Researcher: The target is the putative auto-transporter adhesin head GIN domain-containing protein from Pedobacter: MKTAIKTLIATSLTAIVLTSSAFTTFAKEKAPMGTTTAVKFNKIVVTGNANVVLVQGNREDINSYDANSEEGTSVVQKGYTLYINSTDNSTIYVNVKDLQRIDASNTATVRTRGNFDLAVLQIFLKDDAKANVNAKVGSLYTDISGYSDLKLSGSSKEHALVKNDVSKLNLNDFVIAKL

The starting minibinder is: GIAELLKALAELKKAGQEEALEELFHALFREIVKKEDEPDVTDEEQEEYFDAIDTAFAIFFGEDDDQ

Structure prediction before any mutation:
């Protein structure tokens, strides 16, 4: 008969679970005294209305972040993923050298600063999130949905794109080496 | 698992089944994201997922699988 290759339909987009961390030490979550040592993270998930600036790291081969607001902003690392949520439009600066994934939702914004040269990068935008990403990428995967808005600058060797809704994609300053 | 999905991806590429290949490729990335976000992920697992992404792109974009 047929040996149908069944596509797994169980597409459960990973829900962001940031609220559970915010309740424990709201008044004591100040970490202005320098970088949290961290801890290898290479994936950034941004929710709420946070505005994140990803700053390419230079000499410090560690990933770190600065947060200047404590009341409406939560920053939690789980595994290799840094979760950033804001309800007060805070801007959070994240120093990162090895960036592999940007995930933004709600009304969050993400932009890069500096020259990123990455072997792989995944970008997932949904809801009304916006991102402005400048990078040279080997293998770039982008999935933008909802009314999200992505501007890419730089280049990639390979680019896979999923665009299922009325999202916006600006590639005017982006070079695709193939396809 | 991811290894099984990569094998299936390679089989679809060899068979020239482009619609199914594209669907599976995207399903693989959704699965990788779930795995990457597990709180107890190890360094070895992170490297495995990075390699899986690299392999998936090589299969999807033009690694020649001539028979």
């Amino acid at each position: 008969m047929k040996t149908a290759i069944k596509t797994l339909i169980a597409t459960s987009l990973t829900a962001i679970v940031l609220t559970s961390s915010a309740f424990t030490t709201f008044a004591k979550e100040k970490a202005p005294m320098g970088t949290t040592t961290a801890v290898k993270f290479n994936k950034i998930v941004v929710t709420g209305n946070a505005n994140v600036v990803l700053v390419q790291g230079n000499r410090e081969d560690i990933n770190s972040y600065d947060a200047n607001s404590e009341e409406g902003t939560s920053v939690v690392q789980k595994g290799y993923t840094l979760y950033i949520n804001s309800t007060d439009n805070s801007t959070i600066y994240v120093n990162v050298k090895d960036l592999q994934r940007i995930d933004a939702s709600n009304t969050a914004t993400v932009r890069t600063r500096g020259n990123f040269d990455l072997a792989v990068l995944q970008i997932f935008l949904k809801d009304d999130a916006k991102a402005n990403v400048n990078a040279k990428v080997g293998s770039l995967y982008t999935d933008i949905s909802g009314y999200s808005d992505l501007k890419l600058s730089g280049s990639s060797k390979e680019h896979a794109l999923v665009k299922n809704d009325v999202s916006k994609l600006n590639l005017n300053d982006f070079v695709i080496a193939k396809l | 698992g991811i290894a099984e999905l990569l094998k299936a991806l390679a089989e679809l590429k060899k068979a020239g089944q482009e619609e199914a290949l594209e669907e599976l490729f995207h399903a693989l990335f959704r699965e990788i994201v779930k795995k990457e976000d597990e709180p107890d992920v190890t360094d070895e697992e992170q490297e495995e997922y990075f390699d899986a992404i690299d392999t998936a792109f090589a299969i999807f974009f033009g690694e020649d699988d001539d028979q």

Modeller: All the structures and outcomes here are computed predictions, not experimental measurements.

Researcher: Tell me how a candidate with alanine in place of the binder's Lys34 compares with the starting design.

Modeller: It is predicted to bind worse. Neither residue keeps a steady hold on the target from this spot in helix 2, yet the binder shifts and its Asp37 loses a hydrogen bond to the target's Thr81. Any effect seems indirect.

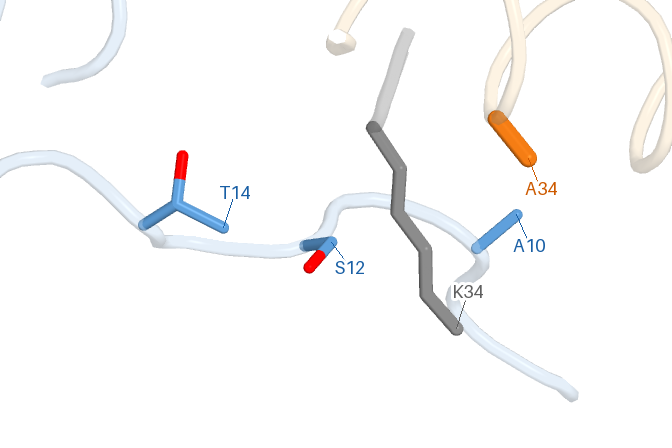
Lys34 to alanine near Ala10, Ser12 and Thr14, with the old side chain gray, the new one orange and target residues blue. Throughout, dashed lines are the polar contacts of just the one model drawn; the text counts only contacts that most of the models share.

Researcher: True or false: glutamate in place of Asp37, with leucine in place of Phe61, would outperform the starting design.

Modeller: False, it is predicted to do far worse, with no reliable bound arrangement. Asp37 in helix 2 had a hydrogen bond to the target's Thr81 and a salt bridge to Arg101, while Phe61 in helix 3 lay against the target's Glu158 and Ala160. Either change could be responsible.

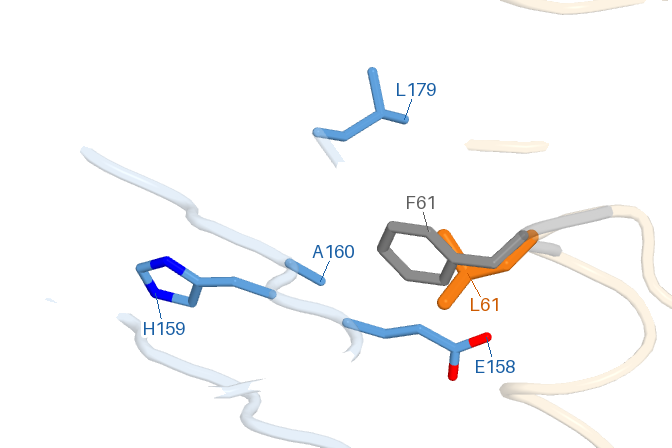
Phe61 to leucine, overlaid on the earlier pose, by the target's Glu158, His159 and Ala160.

Researcher: Is valine in place of Phe61, on its own, worth pursuing?

Modeller: No, predicted binding is far worse, and the binder finds no convincing placement. Valine is hydrophobic too, but it is probably too short to cover the target's Glu158 and Ala160 as the ring does.

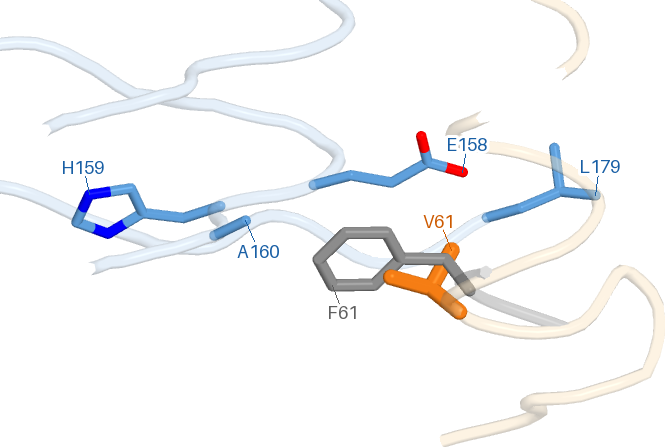
Phe61 to valine by the target's Glu158, His159 and Ala160.

Researcher: How does methionine in place of Leu5, with glutamine in place of Phe29, compare?

Modeller: Far worse in the prediction, with no dependable complex. Leu5 in helix 1 had no lasting target contact, whereas Phe29 in helix 2 rested on the target's Gln122 and Tyr141. That makes position 29 the likelier cause, though the two changes aren't separated.

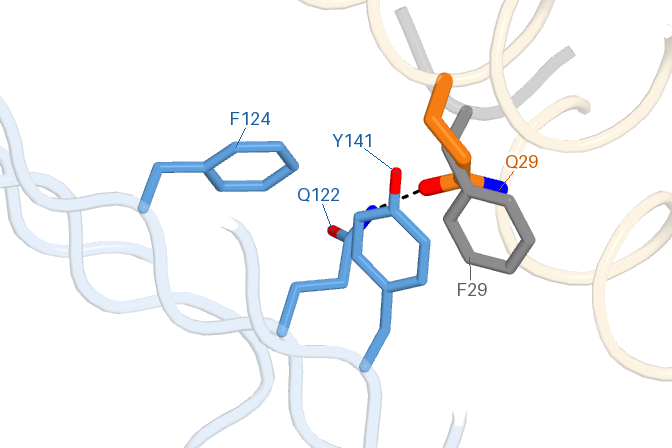
Phe29 to glutamine by the target's Gln122, Phe124 and Tyr141.

Researcher: True or false: aspartate in place of Phe50 would beat the starting design.

Modeller: False, it is expected to bind worse. The ring in helix 3 covered the target's Gln100 and Val120, but aspartate only grazes Gln100. The binder's Asp43 also loses its backbone hydrogen bond with the target's Tyr80, and its Phe57 comes away from Glu158 and Ala160. A short acid seems to seat this helix poorly.

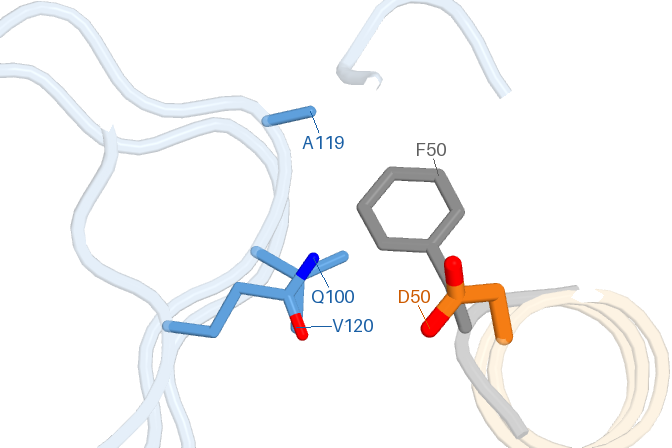
Phe50 to aspartate by the target's Gln100, Ala119 and Val120.

Researcher: Is asparagine in place of Phe50 worth pursuing?

Modeller: No, computed binding is far worse, and no trustworthy pose emerges. Asparagine is uncharged but about as short as aspartate, which suggests that reaching the target's Val120 matters. The contacts don't explain why it fares worse than the acid.

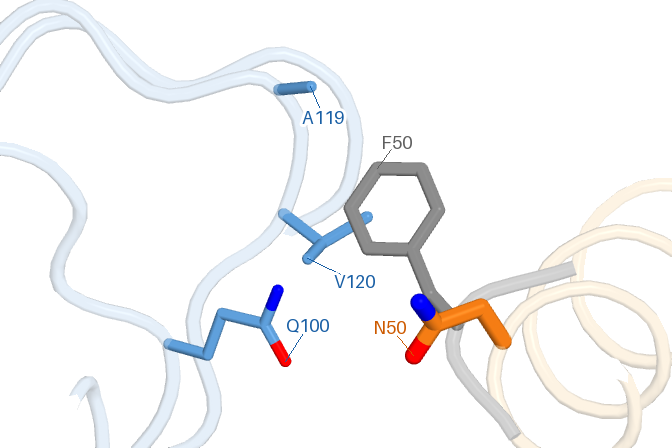
Phe50 to asparagine by the target's Gln100, Ala119 and Val120.

Researcher: With proline in place of Phe25, does the binder hold the target more or less tightly?

Modeller: Far less tightly, as modelled, with no settled docking. The change removes a ring that sat against the target's Tyr141 and Ala160. Proline also lacks the backbone NH that helices use for hydrogen bonding, so it may distort helix 2.

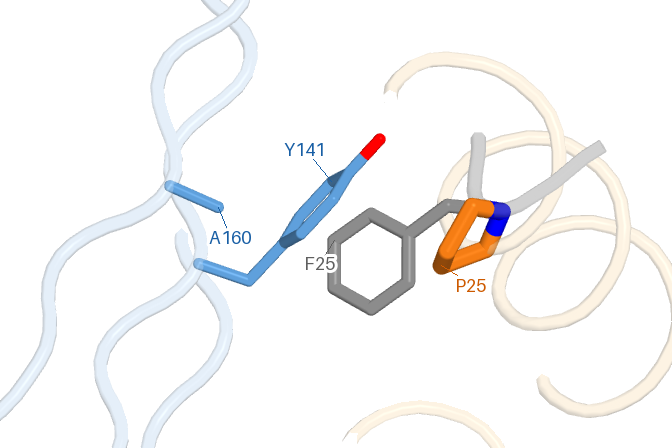
Phe25 to proline, overlaid on the earlier pose, by the target's Tyr141 and Ala160.

Researcher: True or false: alanine in place of Val33 would outperform the starting design.

Modeller: True, it is predicted to bind better, and it becomes the current lead. Alanine keeps valine's contact with the target's Arg101 and Phe124. The binder's Ile53 now reaches the target's Gln122, although its Asp43 gives up the backbone hydrogen bond with Tyr80. A smaller side chain, which also favors helix formation, may let helix 2 settle more comfortably.

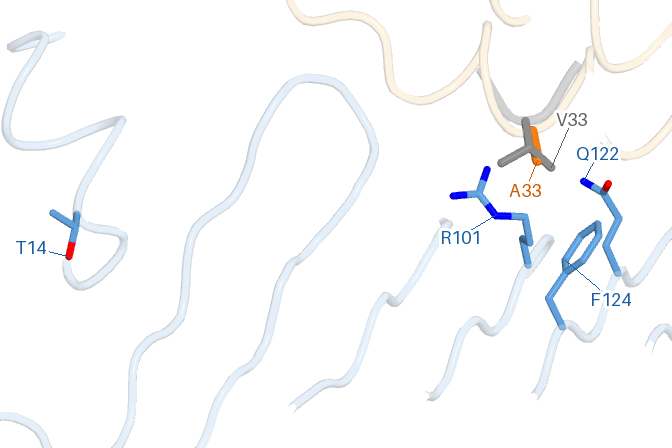
Val33 to alanine by the target's Arg101, Gln122 and Phe124.

Researcher: Is a candidate with threonine in place of both Ile53 and Asp54 worth pursuing?

Modeller: Not for binding, which is predicted to be about equal, so the lead stays. In helix 3, Ile53 nestled against the target's Val120 and Gln122, which threonine only brushes, and position 54 skims Val120 either way. The binder's Asp43 gains contact with the target's Tyr80, while its Glu36 loses a hydrogen bond to Gln122 and its Phe57 leaves Ala160. These losses appear to be tolerated.

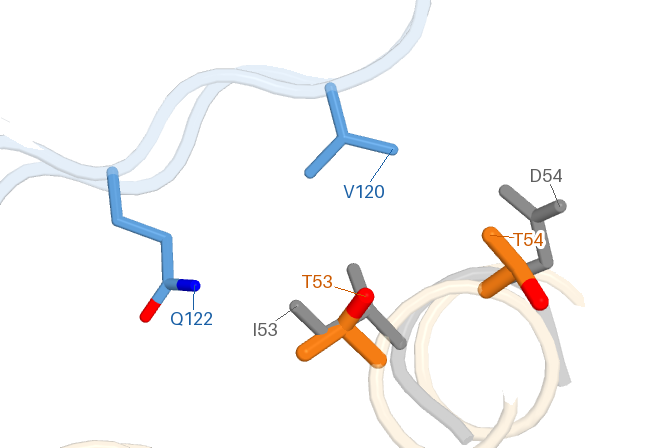
Ile53 and Asp54 to threonine by the target's Val120 and Gln122.

Researcher: Tell me whether a candidate with lysine in place of Phe50 binds better or worse than the current lead.

Modeller: Far worse, according to the prediction. Lysine forms a salt bridge with the target's Asp98 and still lies against Val120, though it loses the ring's contact with Gln100. Those contacts hardly account for so large a drop.

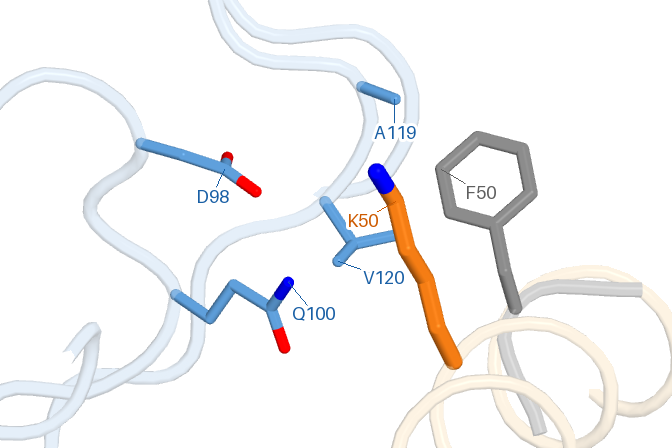
Phe50 to lysine by the target's Asp98, Gln100, Ala119 and Val120.

Researcher: True or false: tyrosine in place of Arg30 would outperform the current lead.

Modeller: False, it is expected to underperform. From helix 2, Arg30 made a salt bridge with the target's Asp143. Tyrosine hydrogen-bonds to that residue and leans on both it and Phe124, but the binder shifts. The added packing may not repay the lost charge pairing and the displacement.

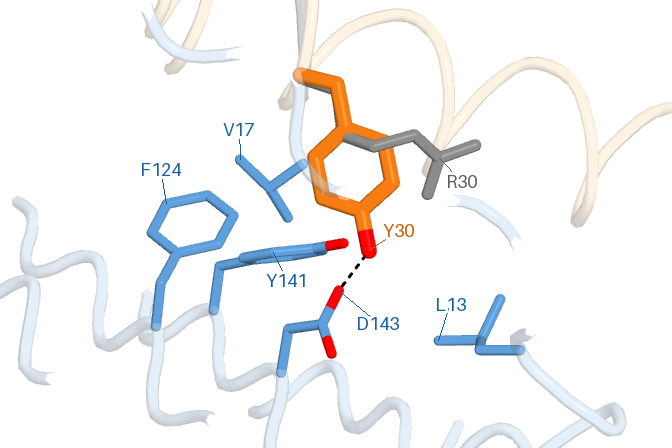
Arg30 to tyrosine, with the old binder overlaid on the new pose, by the target's Phe124, Tyr141 and Asp143.

Researcher: Is asparagine in place of Phe29, with serine in place of Glu36, worth pursuing?

Modeller: Yes, it is predicted to bind better and becomes the current lead, keeping Ala33. Asn29 stays against the target's Tyr141 and replaces the ring's packing on Gln122 with hydrogen bonds, including backbone bonding. Further along helix 2, Ser36 still meets the target's Lys43 but lacks glutamate's salt bridge to Arg101 and hydrogen bond to Gln122. Asn29 may take over as Gln122's polar partner, but neither change can be credited alone.

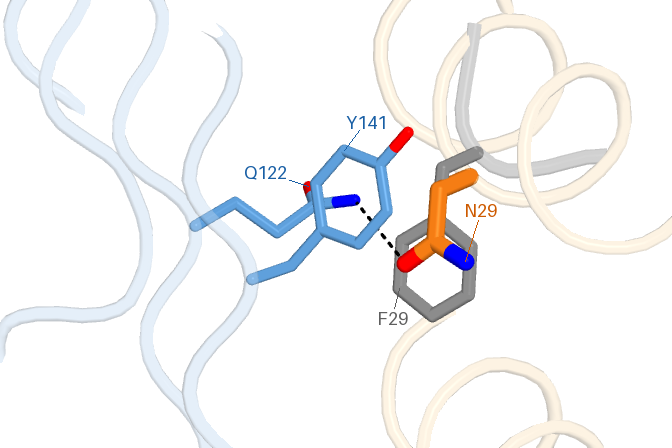
Phe29 to asparagine, with the old binder overlaid on the new pose, by the target's Gln122 and Tyr141.

Researcher: How does a candidate with glutamine in place of both Asn29 and Arg30 fare against the current lead?

Modeller: Far worse in the model, which cannot place the binder with confidence. Asn29 was bonded to the target's Gln122, while Arg30 in this lead only skirts the target's Phe124, Tyr141 and Asp143. Glutamine may be too long for position 29, though both candidates containing it carry another change.

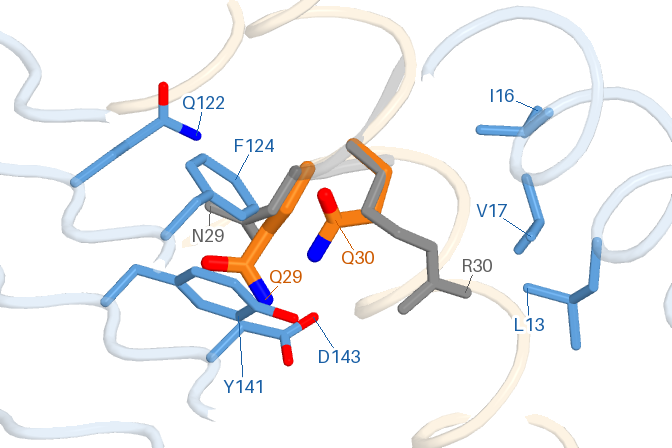
Asn29 and Arg30 to glutamine, overlaid on the earlier pose, by the target's Gln122, Phe124, Tyr141 and Asp143.

Researcher: True or false: lysine in place of Phe50, now alongside Asn29 and Ser36, would outperform the current lead.

Modeller: True, predicted binding improves, and this becomes the current lead. Lysine again pairs with the target's Asp98, but now preserves contact with both Gln100 and Val120. Its long hydrocarbon stem can stand in for the ring while its tip reaches the acid. The same change hurt with Phe29 and Glu36 present, so its value evidently depends on the rest of the binder.

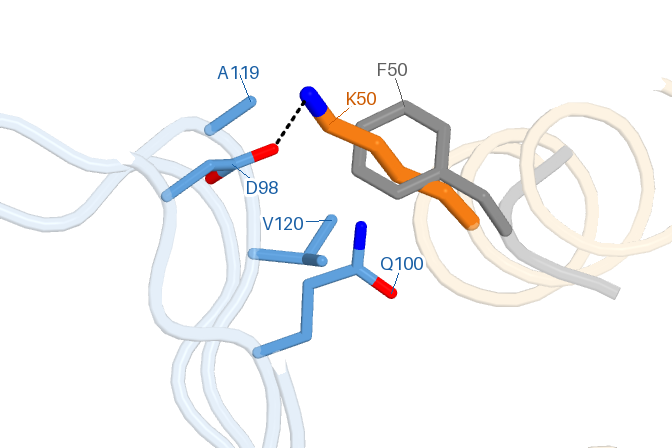
Phe50 to lysine by the target's Asp98, Gln100, Ala119 and Val120.

Researcher: Is lysine in place of Phe61, with glutamine in place of Glu63, worth pursuing?

Modeller: No, it is computed to bind far worse, with no credible bound pose. Glu63, in a loop, had only glancing contact with the target's Lys178. Losing the ring over the target's Glu158 and Ala160 is the likelier cause, since valine alone there was also very damaging.

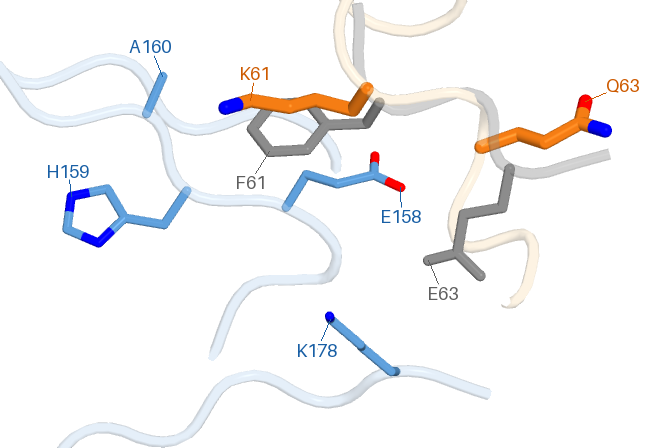
Phe61 to lysine and Glu63 to glutamine, overlaid on the earlier pose, by the target's Glu158, Ala160 and Lys178.

Researcher: Tell me how methionine in place of Phe57, with lysine in place of Phe61, compares with the current lead.

Modeller: Predicted binding is far worse, and the binder's position is unresolved. Phe57 in helix 3 spanned the target's Ser139, Leu140, Tyr141, Glu158 and Ala160, with Phe61 beside it. Flexible chains probably cover this surface less well than flat rings, but methionine's own effect is unknown.

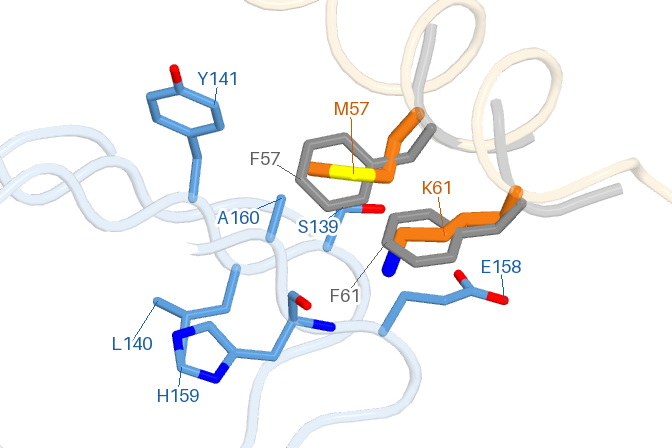
Phe57 to methionine and Phe61 to lysine, overlaid on the earlier pose, by the target's Ser139, Tyr141, Glu158 and Ala160.

Researcher: True or false: serine in place of Asn29 would outperform the current lead.

Modeller: False, the two are predicted to roughly tie, so Asn29 stays. Serine retains the backbone hydrogen bond with the target's Gln122 and the contact with Tyr141. Asparagine's additional bonding to Gln122 therefore looks dispensable.

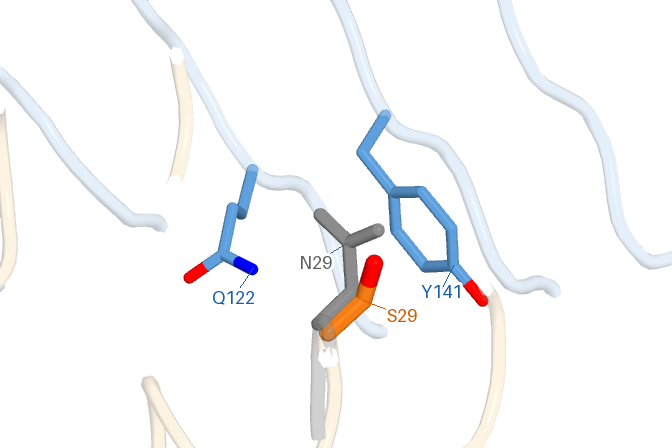
Asn29 to serine by the target's Gln122 and Tyr141.

Researcher: Is aspartate in place of Lys50 worth pursuing?

Modeller: No, it is expected to bind worse. Lysine's contacts with the target's Asp98, Gln100 and Val120 disappear, and the binder adopts a different pose in which aspartate pairs with the target's Lys43. Repulsion from Asp98 and a shorter reach may both contribute.

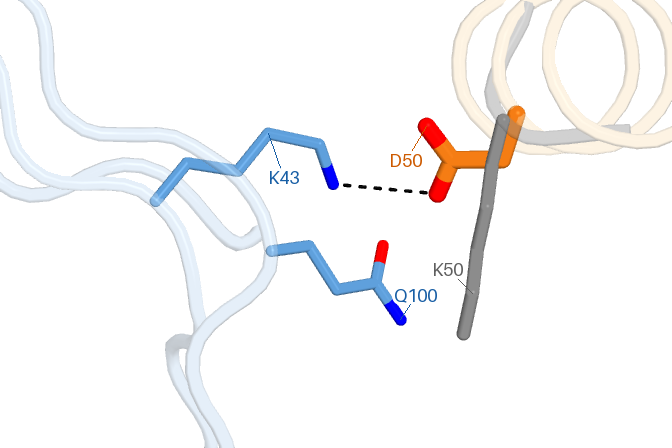
Lys50 to aspartate, with the old binder overlaid on the new pose, by the target's Lys43 and Gln100.

Researcher: Which design comes out best overall?

Modeller: The one carrying Asn29, Ala33, Ser36 and Lys50. It is predicted to bind far better than the start, and its interface is modelled with confidence: GIAELLKALAELKKAGQEEALEELFHALNREIAKKSDEPDVTDEEQEEYKDAIDTAFAIFFGEDDDQ

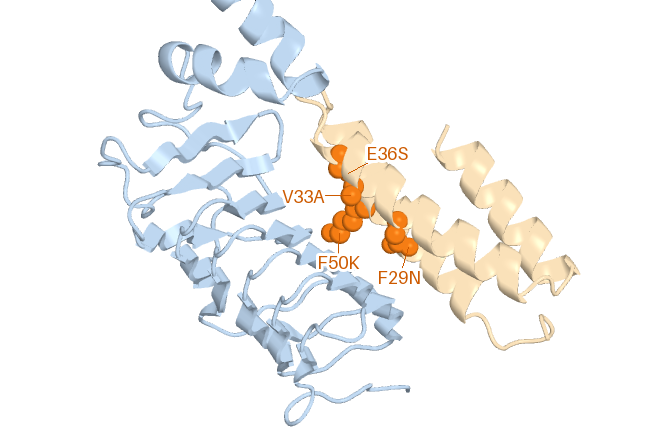
The final complex, with the target pale blue, the binder pale orange and side chains that differ from the start as orange spheres.

Researcher: What does this target want from a binder?

Modeller: The predictions favor helices 2 and 3 lying across its strands, with aromatic residues at binder positions 25, 57 and 61 covering the surface around the target's Tyr141, Glu158 and Ala160. The evidence is most direct for Phe61. The binder's His26 adds a hydrogen bond to Tyr141.

In the middle, they favor small side chains: alanine at 33 against the target's Arg101 and Phe124, and asparagine or serine at 29 facing Gln122, with Ser36 alongside. Position 50 does best with a side chain long enough to reach the target's Gln100 and Val120. Lysine adds a salt bridge to Asp98, but is favored only with Asn29 and Ser36 present.

The best design also keeps polar anchors, with its Asp37 bonded to the target's Thr81 and Arg101, its Asp43 to Tyr80, and its Gln46 to Lys43.

The predictions argue against proline at 25, alanine at 34, tyrosine at 30, short polar residues at 50, replacing the ring at 61 and, less certainly, glutamine at 29. A new salt bridge alone is no guarantee of better predicted binding.